# Sequence changes at the interface of a minibinder for a *Bacillus* acyl-CoA thioesterase

The target was an acyl-CoA thioesterase from *Bacillus*, of which the chain shown may be a single domain. Acyl-CoA thioesterases cleave the thioester bond that joins a fatty acyl group to coenzyme A. The binder was a minibinder of 92 residues.

Target sequence: MFKHDIIVRSSEYDFFRPVNNANYLIYFEEARNQLYQIFNSSLKIKSWNLIIASIQCDFIHEVISTEKVTIYTWISQVGNTSFQVEHAIQDEHQNWIARGKVILAHFNFQLKNSIPLPKEIKHLLSEHNEEPNGIPKLRSKHTHHFILI

Starting binder sequence: MDWEIDGDYAYAVLEDADGRPVTLRVRRGDFDLDEVAESARDLARRFPGVREIEVNPARSVEFPDEVLLFFILVFDDGSFDAGSRFFPRLPR

Every structure and every effect on binding described here was inferred by computation; none was observed in an experiment.

The site on the target combined a greasy surface with a charged and polar rim. Strand residues I51, A53, I103, A105, F107 and F109 supplied most of the nonpolar area, with I52 and I55 close by. Around them lay the lysines K112 and K141 and the polar residues S54, Q77, T81, Q84 and S114.

The starting binder met this surface mainly with its strands 4, 5 and 6 and the loop between strands 4 and 5. In that loop, R59 lay against I52 and I55, V61 against I51 and F109, and F63 against F109. In strand 5, L68 touched F107, F70 covered I51, A53 and A105, and I72 reached A53, S54 and I103. In strand 6, F80 contacted Q77, F83, Q84 and I103, while F86 contacted F107 and K112. Two acids faced lysines: E52 formed a salt bridge with K141, and E66 one with K112. The side chains of E54, N56 and S84 hydrogen-bonded to S54, the backbone of A53 and S114 respectively. The backbones of G78 and A82 bonded to Q77 and T81.

Each trial below was built on the best design up to that point, called the incumbent.

## Trial 1: R27->F/S60->D

R27 lay in binder strand 3 and S60 in the loop before strand 5. Once the R27->F/S60->D variant is considered, binding of the binder to the target was expected to increase relative to the incumbent, here the starting design. Both replacements were carried forward.

Neither original residue had a lasting contact with the target. F27 did not gain one, whereas D60 came to rest against I51. An acid beside a nonpolar isoleucine is not an obvious chemical match, so the contacts did not fully explain the gain, and the two replacements were not tested apart.

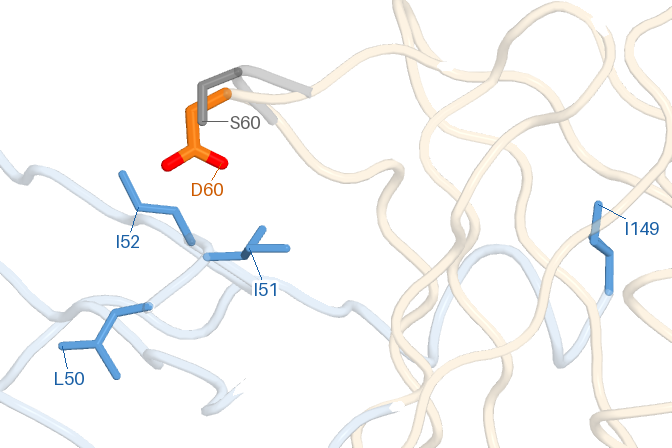
Close-up of S60->D, with the old side chain in gray, the new one in orange and target residues L50, I51, I52 and I149 in blue. These views use one predicted model apiece and draw its polar contacts as dashes; the discussion ignores those that don't recur across predictions.

## Trial 2: L68->I

This replacement exchanged one nonpolar side chain for another in the middle of strand 5. The L68->I form of the binder was predicted to grip the target less tightly, and the incumbent was kept.

L68 lay against the target's F107, and I68 did the same. Leucine and isoleucine have the same size and greasy character but branch at different points, so the shape of the side chain facing F107 may have mattered. The listed contacts alone did not show why.

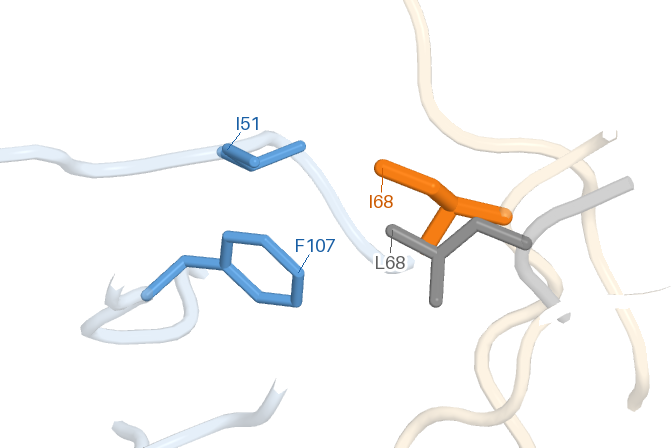
Close-up of L68->I, with target residues I51 and F107.

## Trial 3: D2->E

D2 sat in the loop at the start of the binder chain. Following D2->E, the binder–target complex was predicted to show essentially unchanged binding, and the replacement was not carried forward.

Neither the aspartate nor the glutamate made a lasting contact with the target. The two share a negative charge and differ only by a short extension of the side chain. A level result was therefore unsurprising for a position away from the interface.

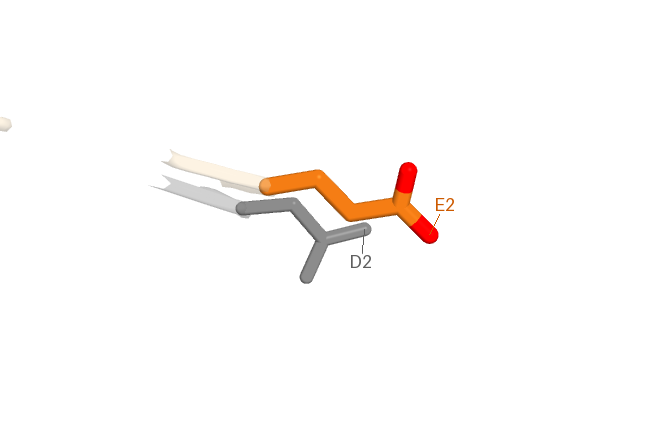
Close-up of D2->E, where no target residue is close enough to be drawn.

## Trial 4: E4->K/A58->I/R59->E

E4 belonged to strand 1, while A58 and R59 were neighbours in the loop after strand 4. The binder was altered by E4->K/A58->I/R59->E, and its predicted grip on the target was thereby greatly loosened. The incumbent stood.

In the incumbent, E4 had no settled partner, A58 only grazed I51 and I52, and R59 rested on I55. The altered binder could not be placed reliably on the target, so its new contacts could not be read. Exchanging the small A58 for a bulky isoleucine may have crowded the loop, but three replacements came together and none could be singled out.

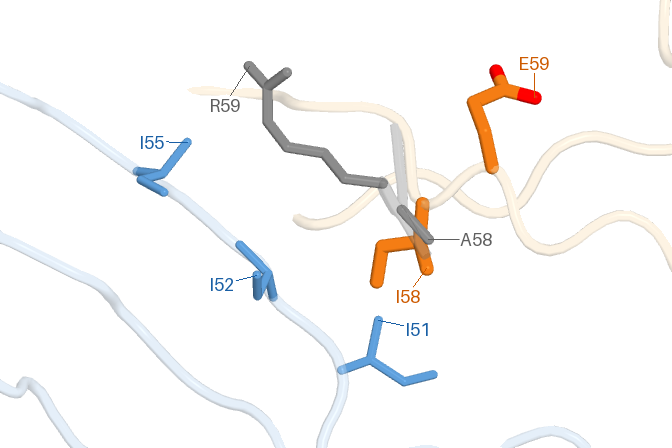
Close-up of A58->I and R59->E, the variant laid onto the earlier design's pose, with target residues I51, I52 and I55.

## Trial 5: R59->D/L68->V/F86->Y

These replacements touched the loop at R59, strand 5 at L68 and strand 6 at F86. The interaction made by the R59->D/L68->V/F86->Y variant was predicted to lose a great deal of strength against the incumbent, which was retained.

Before the change, R59 lay on I55, L68 on F107, and F86 on both F107 and K112. Afterwards the model gave no dependable placement of the binder. Valine is smaller than leucine and would be expected to cover less of F107, which may have contributed. The shares of the three replacements remained unknown.

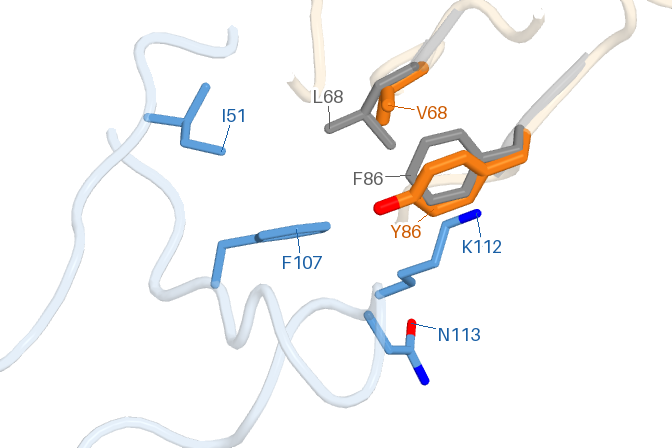
Close-up of F86->Y and L68->V, the variant laid onto the earlier design's pose, with target residues I51, F107, K112 and N113.

## Trial 6: F80->T

F80 was a strand 6 residue at the edge of the site formed by Q77, F83 and Q84. Under the F80->T variant, interaction with the target was predicted to be strongly disfavoured, and phenylalanine was kept.

F80 had spread across Q77, S82, F83, Q84 and I103, while its backbone hydrogen-bonded to Q77. T80 preserved that backbone bond and added one from its side chain to Q77, but the broad nonpolar contact vanished. The likely reason for the loss is that a small polar side chain could not replace the area covered by the aromatic ring.

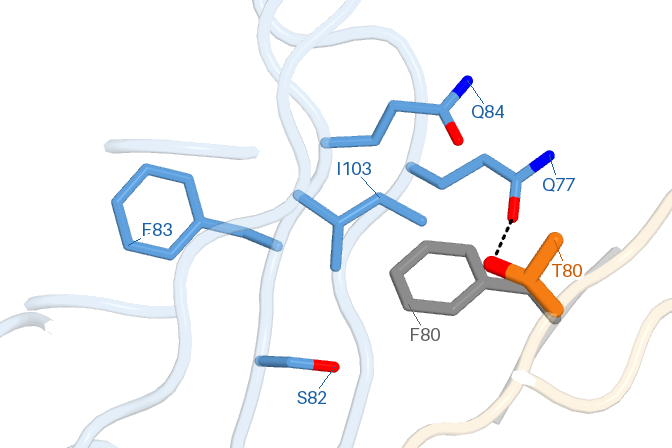
Close-up of F80->T, with target residues Q77, S82, F83, Q84 and I103.

## Trial 7: S84->P

S84 lay further along strand 6, facing the target's S114. Once the S84->P variant is considered, binding was expected to increase relative to the incumbent. P84 was carried forward.

The serine had offered a single hydrogen bond to S114. The proline gave that up and instead lay against F107, N113 and S114. Elsewhere, Y11 came into contact with H142, and the backbones of R59 and the target's I52 became hydrogen-bonded. The nonpolar ring of proline probably suited F107 better than a hydroxyl group did.

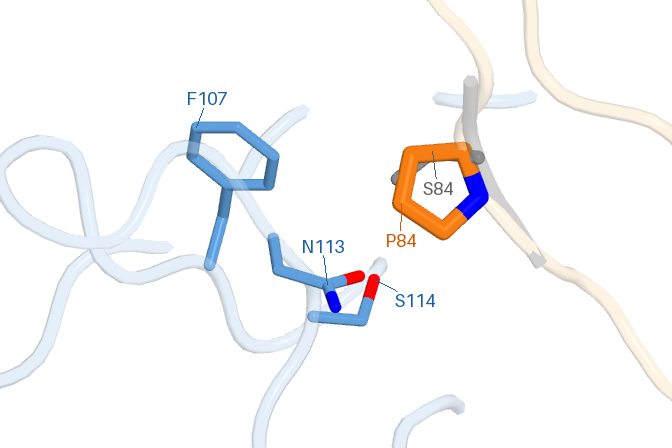
Close-up of S84->P, with target residues F107, N113 and S114.

## Trial 8: V61->A/E66->K

This pair joined a loop position, V61, with a charged position in strand 5, E66. The V61->A/E66->K form was predicted to grip the target less tightly, and neither replacement was kept.

A61 still touched I51 and F109, as V61 had. E66, however, had formed a salt bridge with K112, and K66 placed a second positive charge near that lysine. F86 also lost its contact with F107. New contacts from D6 to H144, and from D60 to I51 and the backbone of I52, did not make up the difference. Repulsion between the lysines is a plausible cause, though the smaller A61 may have contributed.

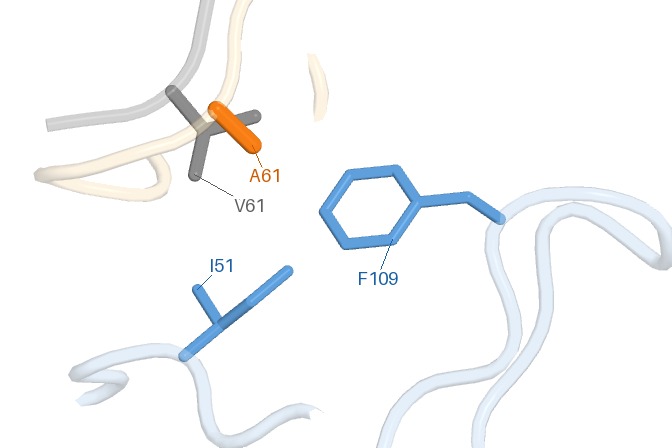
Close-up of V61->A, with target residues I51 and F109.

## Trial 9: F70->M

F70 sat at the centre of strand 5, over the nonpolar heart of the site. Following F70->M, the complex was predicted to show severely impaired binding, and the incumbent was unchanged.

F70 had covered I51, A53 and A105. In the variant the binder adopted a different pose, and M70 had no lasting contact with the target. Methionine is nonpolar too, so greasiness alone was evidently not enough in the model. The aromatic ring seems to have helped hold the binder in place.

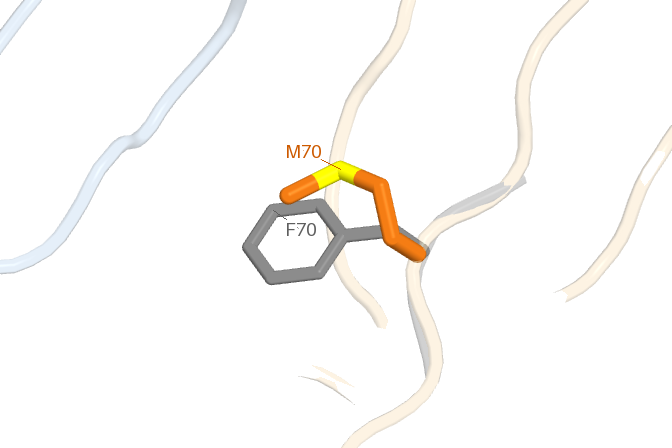
Close-up of F70->M, the old binder laid onto the new pose, where no target residue is close enough to be drawn.

## Trial 10: V61->M

Here the loop residue V61 was replaced on its own by a longer nonpolar side chain. The binder was altered by V61->M, and its predicted grip on the target was thereby loosened. Valine stayed in the incumbent.

Both V61 and M61 lay against I51 and F109, so the listed contacts did not account for the loss. Methionine is longer and more flexible than valine, and it may have fitted the same place less neatly.

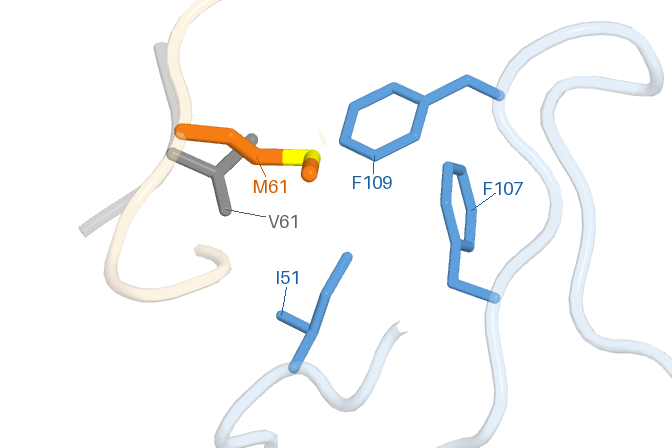
Close-up of V61->M, with target residues I51, F107 and F109.

## Trial 11: F86->I

F86 stood near the end of strand 6, beside F107 and K112. The interaction made by the F86->I variant was predicted to lose strength against the incumbent, and the replacement was dropped.

I86 kept its contact with K112 but lost the one with F107. Its neighbours changed as well: P84 no longer touched F107, and F63 moved from F109 to K112. An aromatic ring offers a broad face to another aromatic residue and to a lysine, and isoleucine does not, which may explain the weaker result.

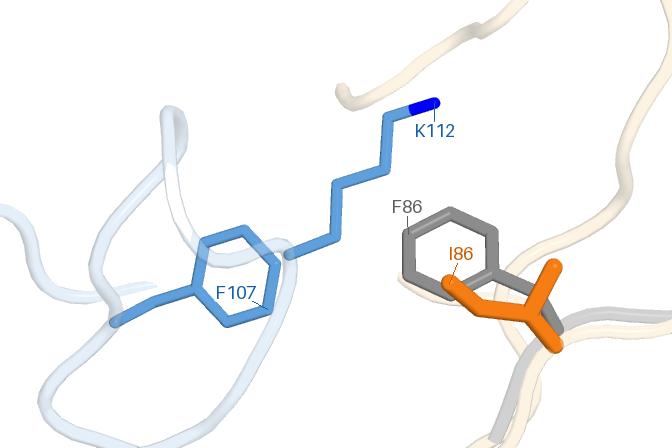
Close-up of F86->I, with target residues F107 and K112.

## Trial 12: A82->P

A82 was a small residue in strand 6, between F80 and P84. Under the A82->P variant, interaction with the target was predicted to be strongly disfavoured, and alanine was retained.

The side chain of A82 made only light contact with T81, S82 and I103, but in the starting design its backbone had hydrogen-bonded to T81. No reliable arrangement of the complex emerged with P82. Proline lacks the backbone N–H that other residues have, so the loss of backbone bonding is a reasonable inference.

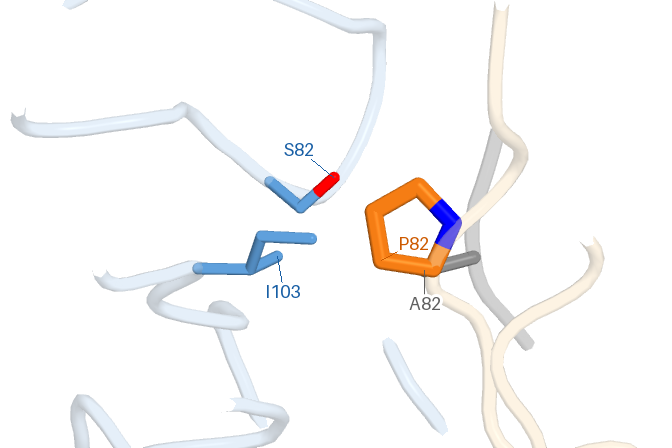
Close-up of A82->P, with target residues S82 and I103.

## Trial 13: A58->R

This trial placed a long, charged side chain at A58, in the loop after strand 4. Once the A58->R variant is considered, binding was expected to decrease sharply relative to the incumbent, which therefore remained.

A58 had brushed I51 and I52 without covering much of either. With R58, the binder's position on the target became uncertain. A large, positively charged side chain is a poor substitute for a small nonpolar one beside two isoleucines, and its bulk probably disturbed the fit.

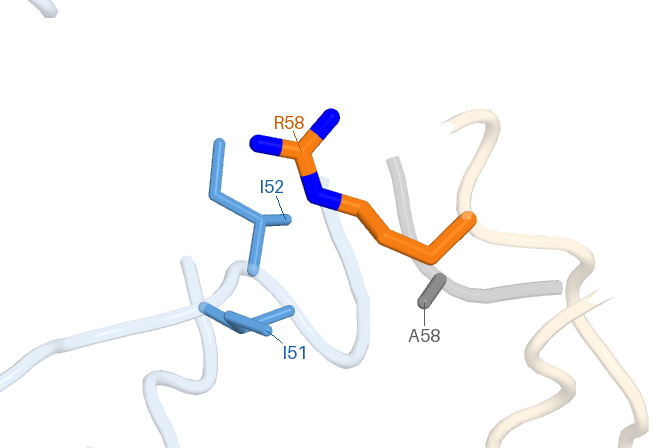
Close-up of A58->R, with target residues I51 and I52.

## Trial 14: T23->S/F80->A/F86->Q

One replacement fell in strand 3, at T23, and two removed aromatic residues from strand 6. The T23->S/F80->A/F86->Q form was predicted to grip the target far less tightly, and all three were rejected.

T23 had only skimmed H145. F80 had covered Q77, S82, F83, Q84 and I103, and F86 had met F107 and K112. The model could no longer settle on a trustworthy pose. Removing two aromatic rings probably cost much nonpolar contact, although the trial did not separate their effects.

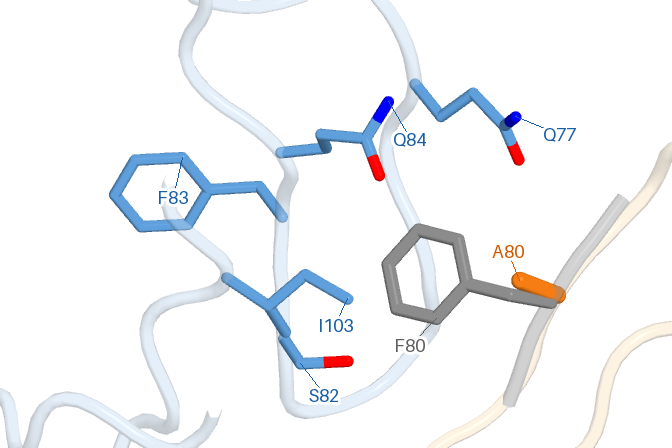
Close-up of F80->A, the variant laid onto the earlier design's pose, with target residues Q77, S82, F83, Q84 and I103.

## Trial 15: F27->E/R46->E/R59->P

F27 lay in strand 3, R46 in helix 1 and R59 in the loop after strand 4. Following F27->E/R46->E/R59->P, the complex was predicted to show about the same binding, and the incumbent was kept.

Positions 27 and 46 had no lasting target contact before or after. R59 had rested on I52 and I55 and shared a backbone hydrogen bond with I52; P59 retained only the contact with I52. The nonpolar proline may have suited I52 well enough to offset what was lost, but the combined result could also hide opposing effects.

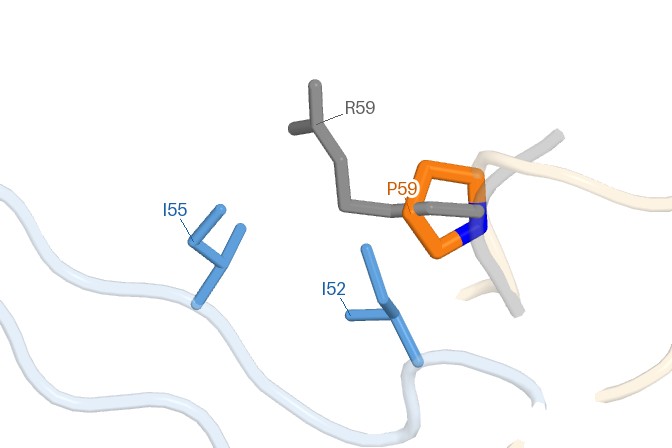
Close-up of R59->P, with target residues I52 and I55.

## Trial 16: F63->E/I72->F/A82->V

These replacements spanned the loop at F63, strand 5 at I72 and strand 6 at A82. The binder was altered by F63->E/I72->F/A82->V, and its predicted grip on the target was thereby greatly loosened. None was carried forward.

F63 had lain against F109, I72 against S54 and I103, and A82 lightly against T81, S82 and I103. The variant's pose was too uncertain to show what replaced these contacts. A charged glutamate is a poor partner for F109, while the other two changes added bulk; any of them might have contributed.

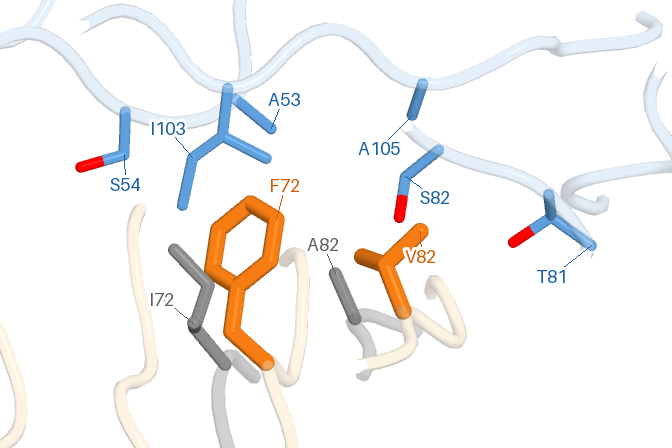
Close-up of A82->V and I72->F, with target residues A53, S54, T81, S82, I103 and A105.

## Trial 17: F27->L/R59->P/V74->R

Strand 3, the loop after strand 4 and strand 5 were each changed once. The interaction made by the F27->L/R59->P/V74->R variant was predicted to gain strength over the incumbent, and all three replacements were carried forward.

L27 touched H145, which F27 had not. P59 gave up I55 and the backbone bond to I52, but lay on I52 and L148. R74, where valine had been idle, hydrogen-bonded to Q77 and Q84 despite lying near the like-charged K101. The pose shifted: F63 gained K112, F80 gained V78 and G79, Y11 lost H142, and R25 moved away from K141, another like charge. The new polar bonds may have helped, but the gain belonged to the set.

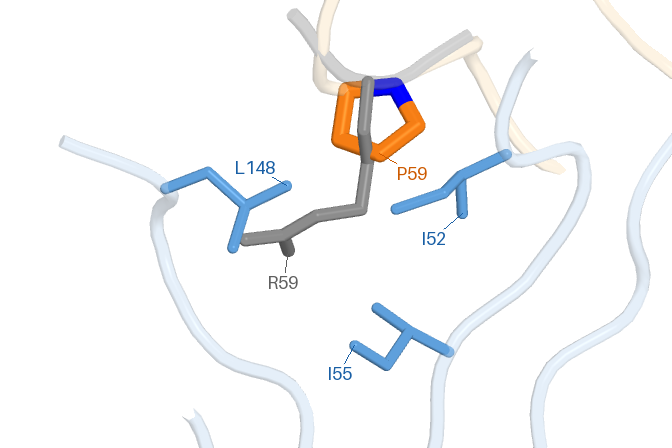
Close-up of R59->P, with target residues I52, I55 and L148.

## The resulting design

The variant from trial 17 was the overall best, and was predicted to bind far better than the starting design. It differed from the start by R27->L, S60->D, R59->P, V74->R and S84->P.

Final binder sequence: MDWEIDGDYAYAVLEDADGRPVTLRVLRGDFDLDEVAESARDLARRFPGVREIEVNPAPDVEFPDEVLLFFILRFDDGSFDAGPRFFPRLPR

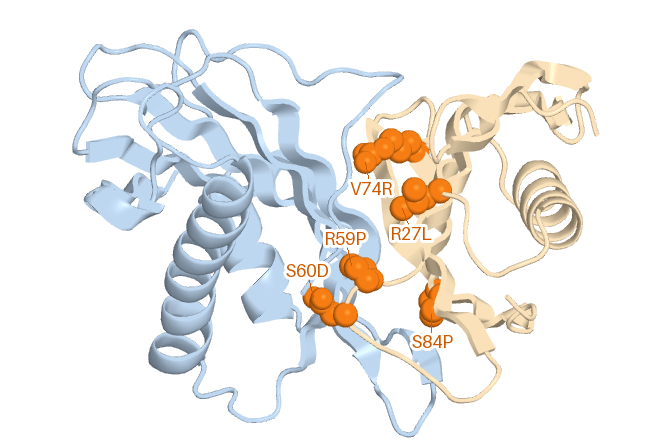
The whole final complex, with the target in pale blue, the binder in pale orange and the side chains that differ from the start as orange spheres.

## What this target wants from a binder

The predictions favored a nonpolar core with aromatic residues at its key points. Position 70 called for phenylalanine over I51, A53 and A105, since even methionine failed there. Position 80 likewise needed phenylalanine across Q77, F83, Q84 and I103; threonine alone was a severe loss. At position 86, phenylalanine was favored over isoleucine beside F107 and K112. Leucine at 68 and valine at 61 were preferred to the close relatives tested singly, isoleucine and methionine.

Small size mattered at position 58, where arginine was strongly disfavoured, and alanine was also the better choice over proline at 82. Proline did suit position 84, against F107, N113 and S114, so its value depended on the exact place in strand 6. At 59 it was acceptable beside I52, though it was tested only in combination.

Charge should answer the target's lysines. An acid at 66 paired with K112, and in the final model E4 paired with K141. A lysine at 66 is best avoided, though with some doubt, because it was tested together with V61->A. Arginine at 74 was tolerated near K101 where it could also bond to Q77 and Q84. Positions without target contact, such as 2, offered little to gain from a conservative change.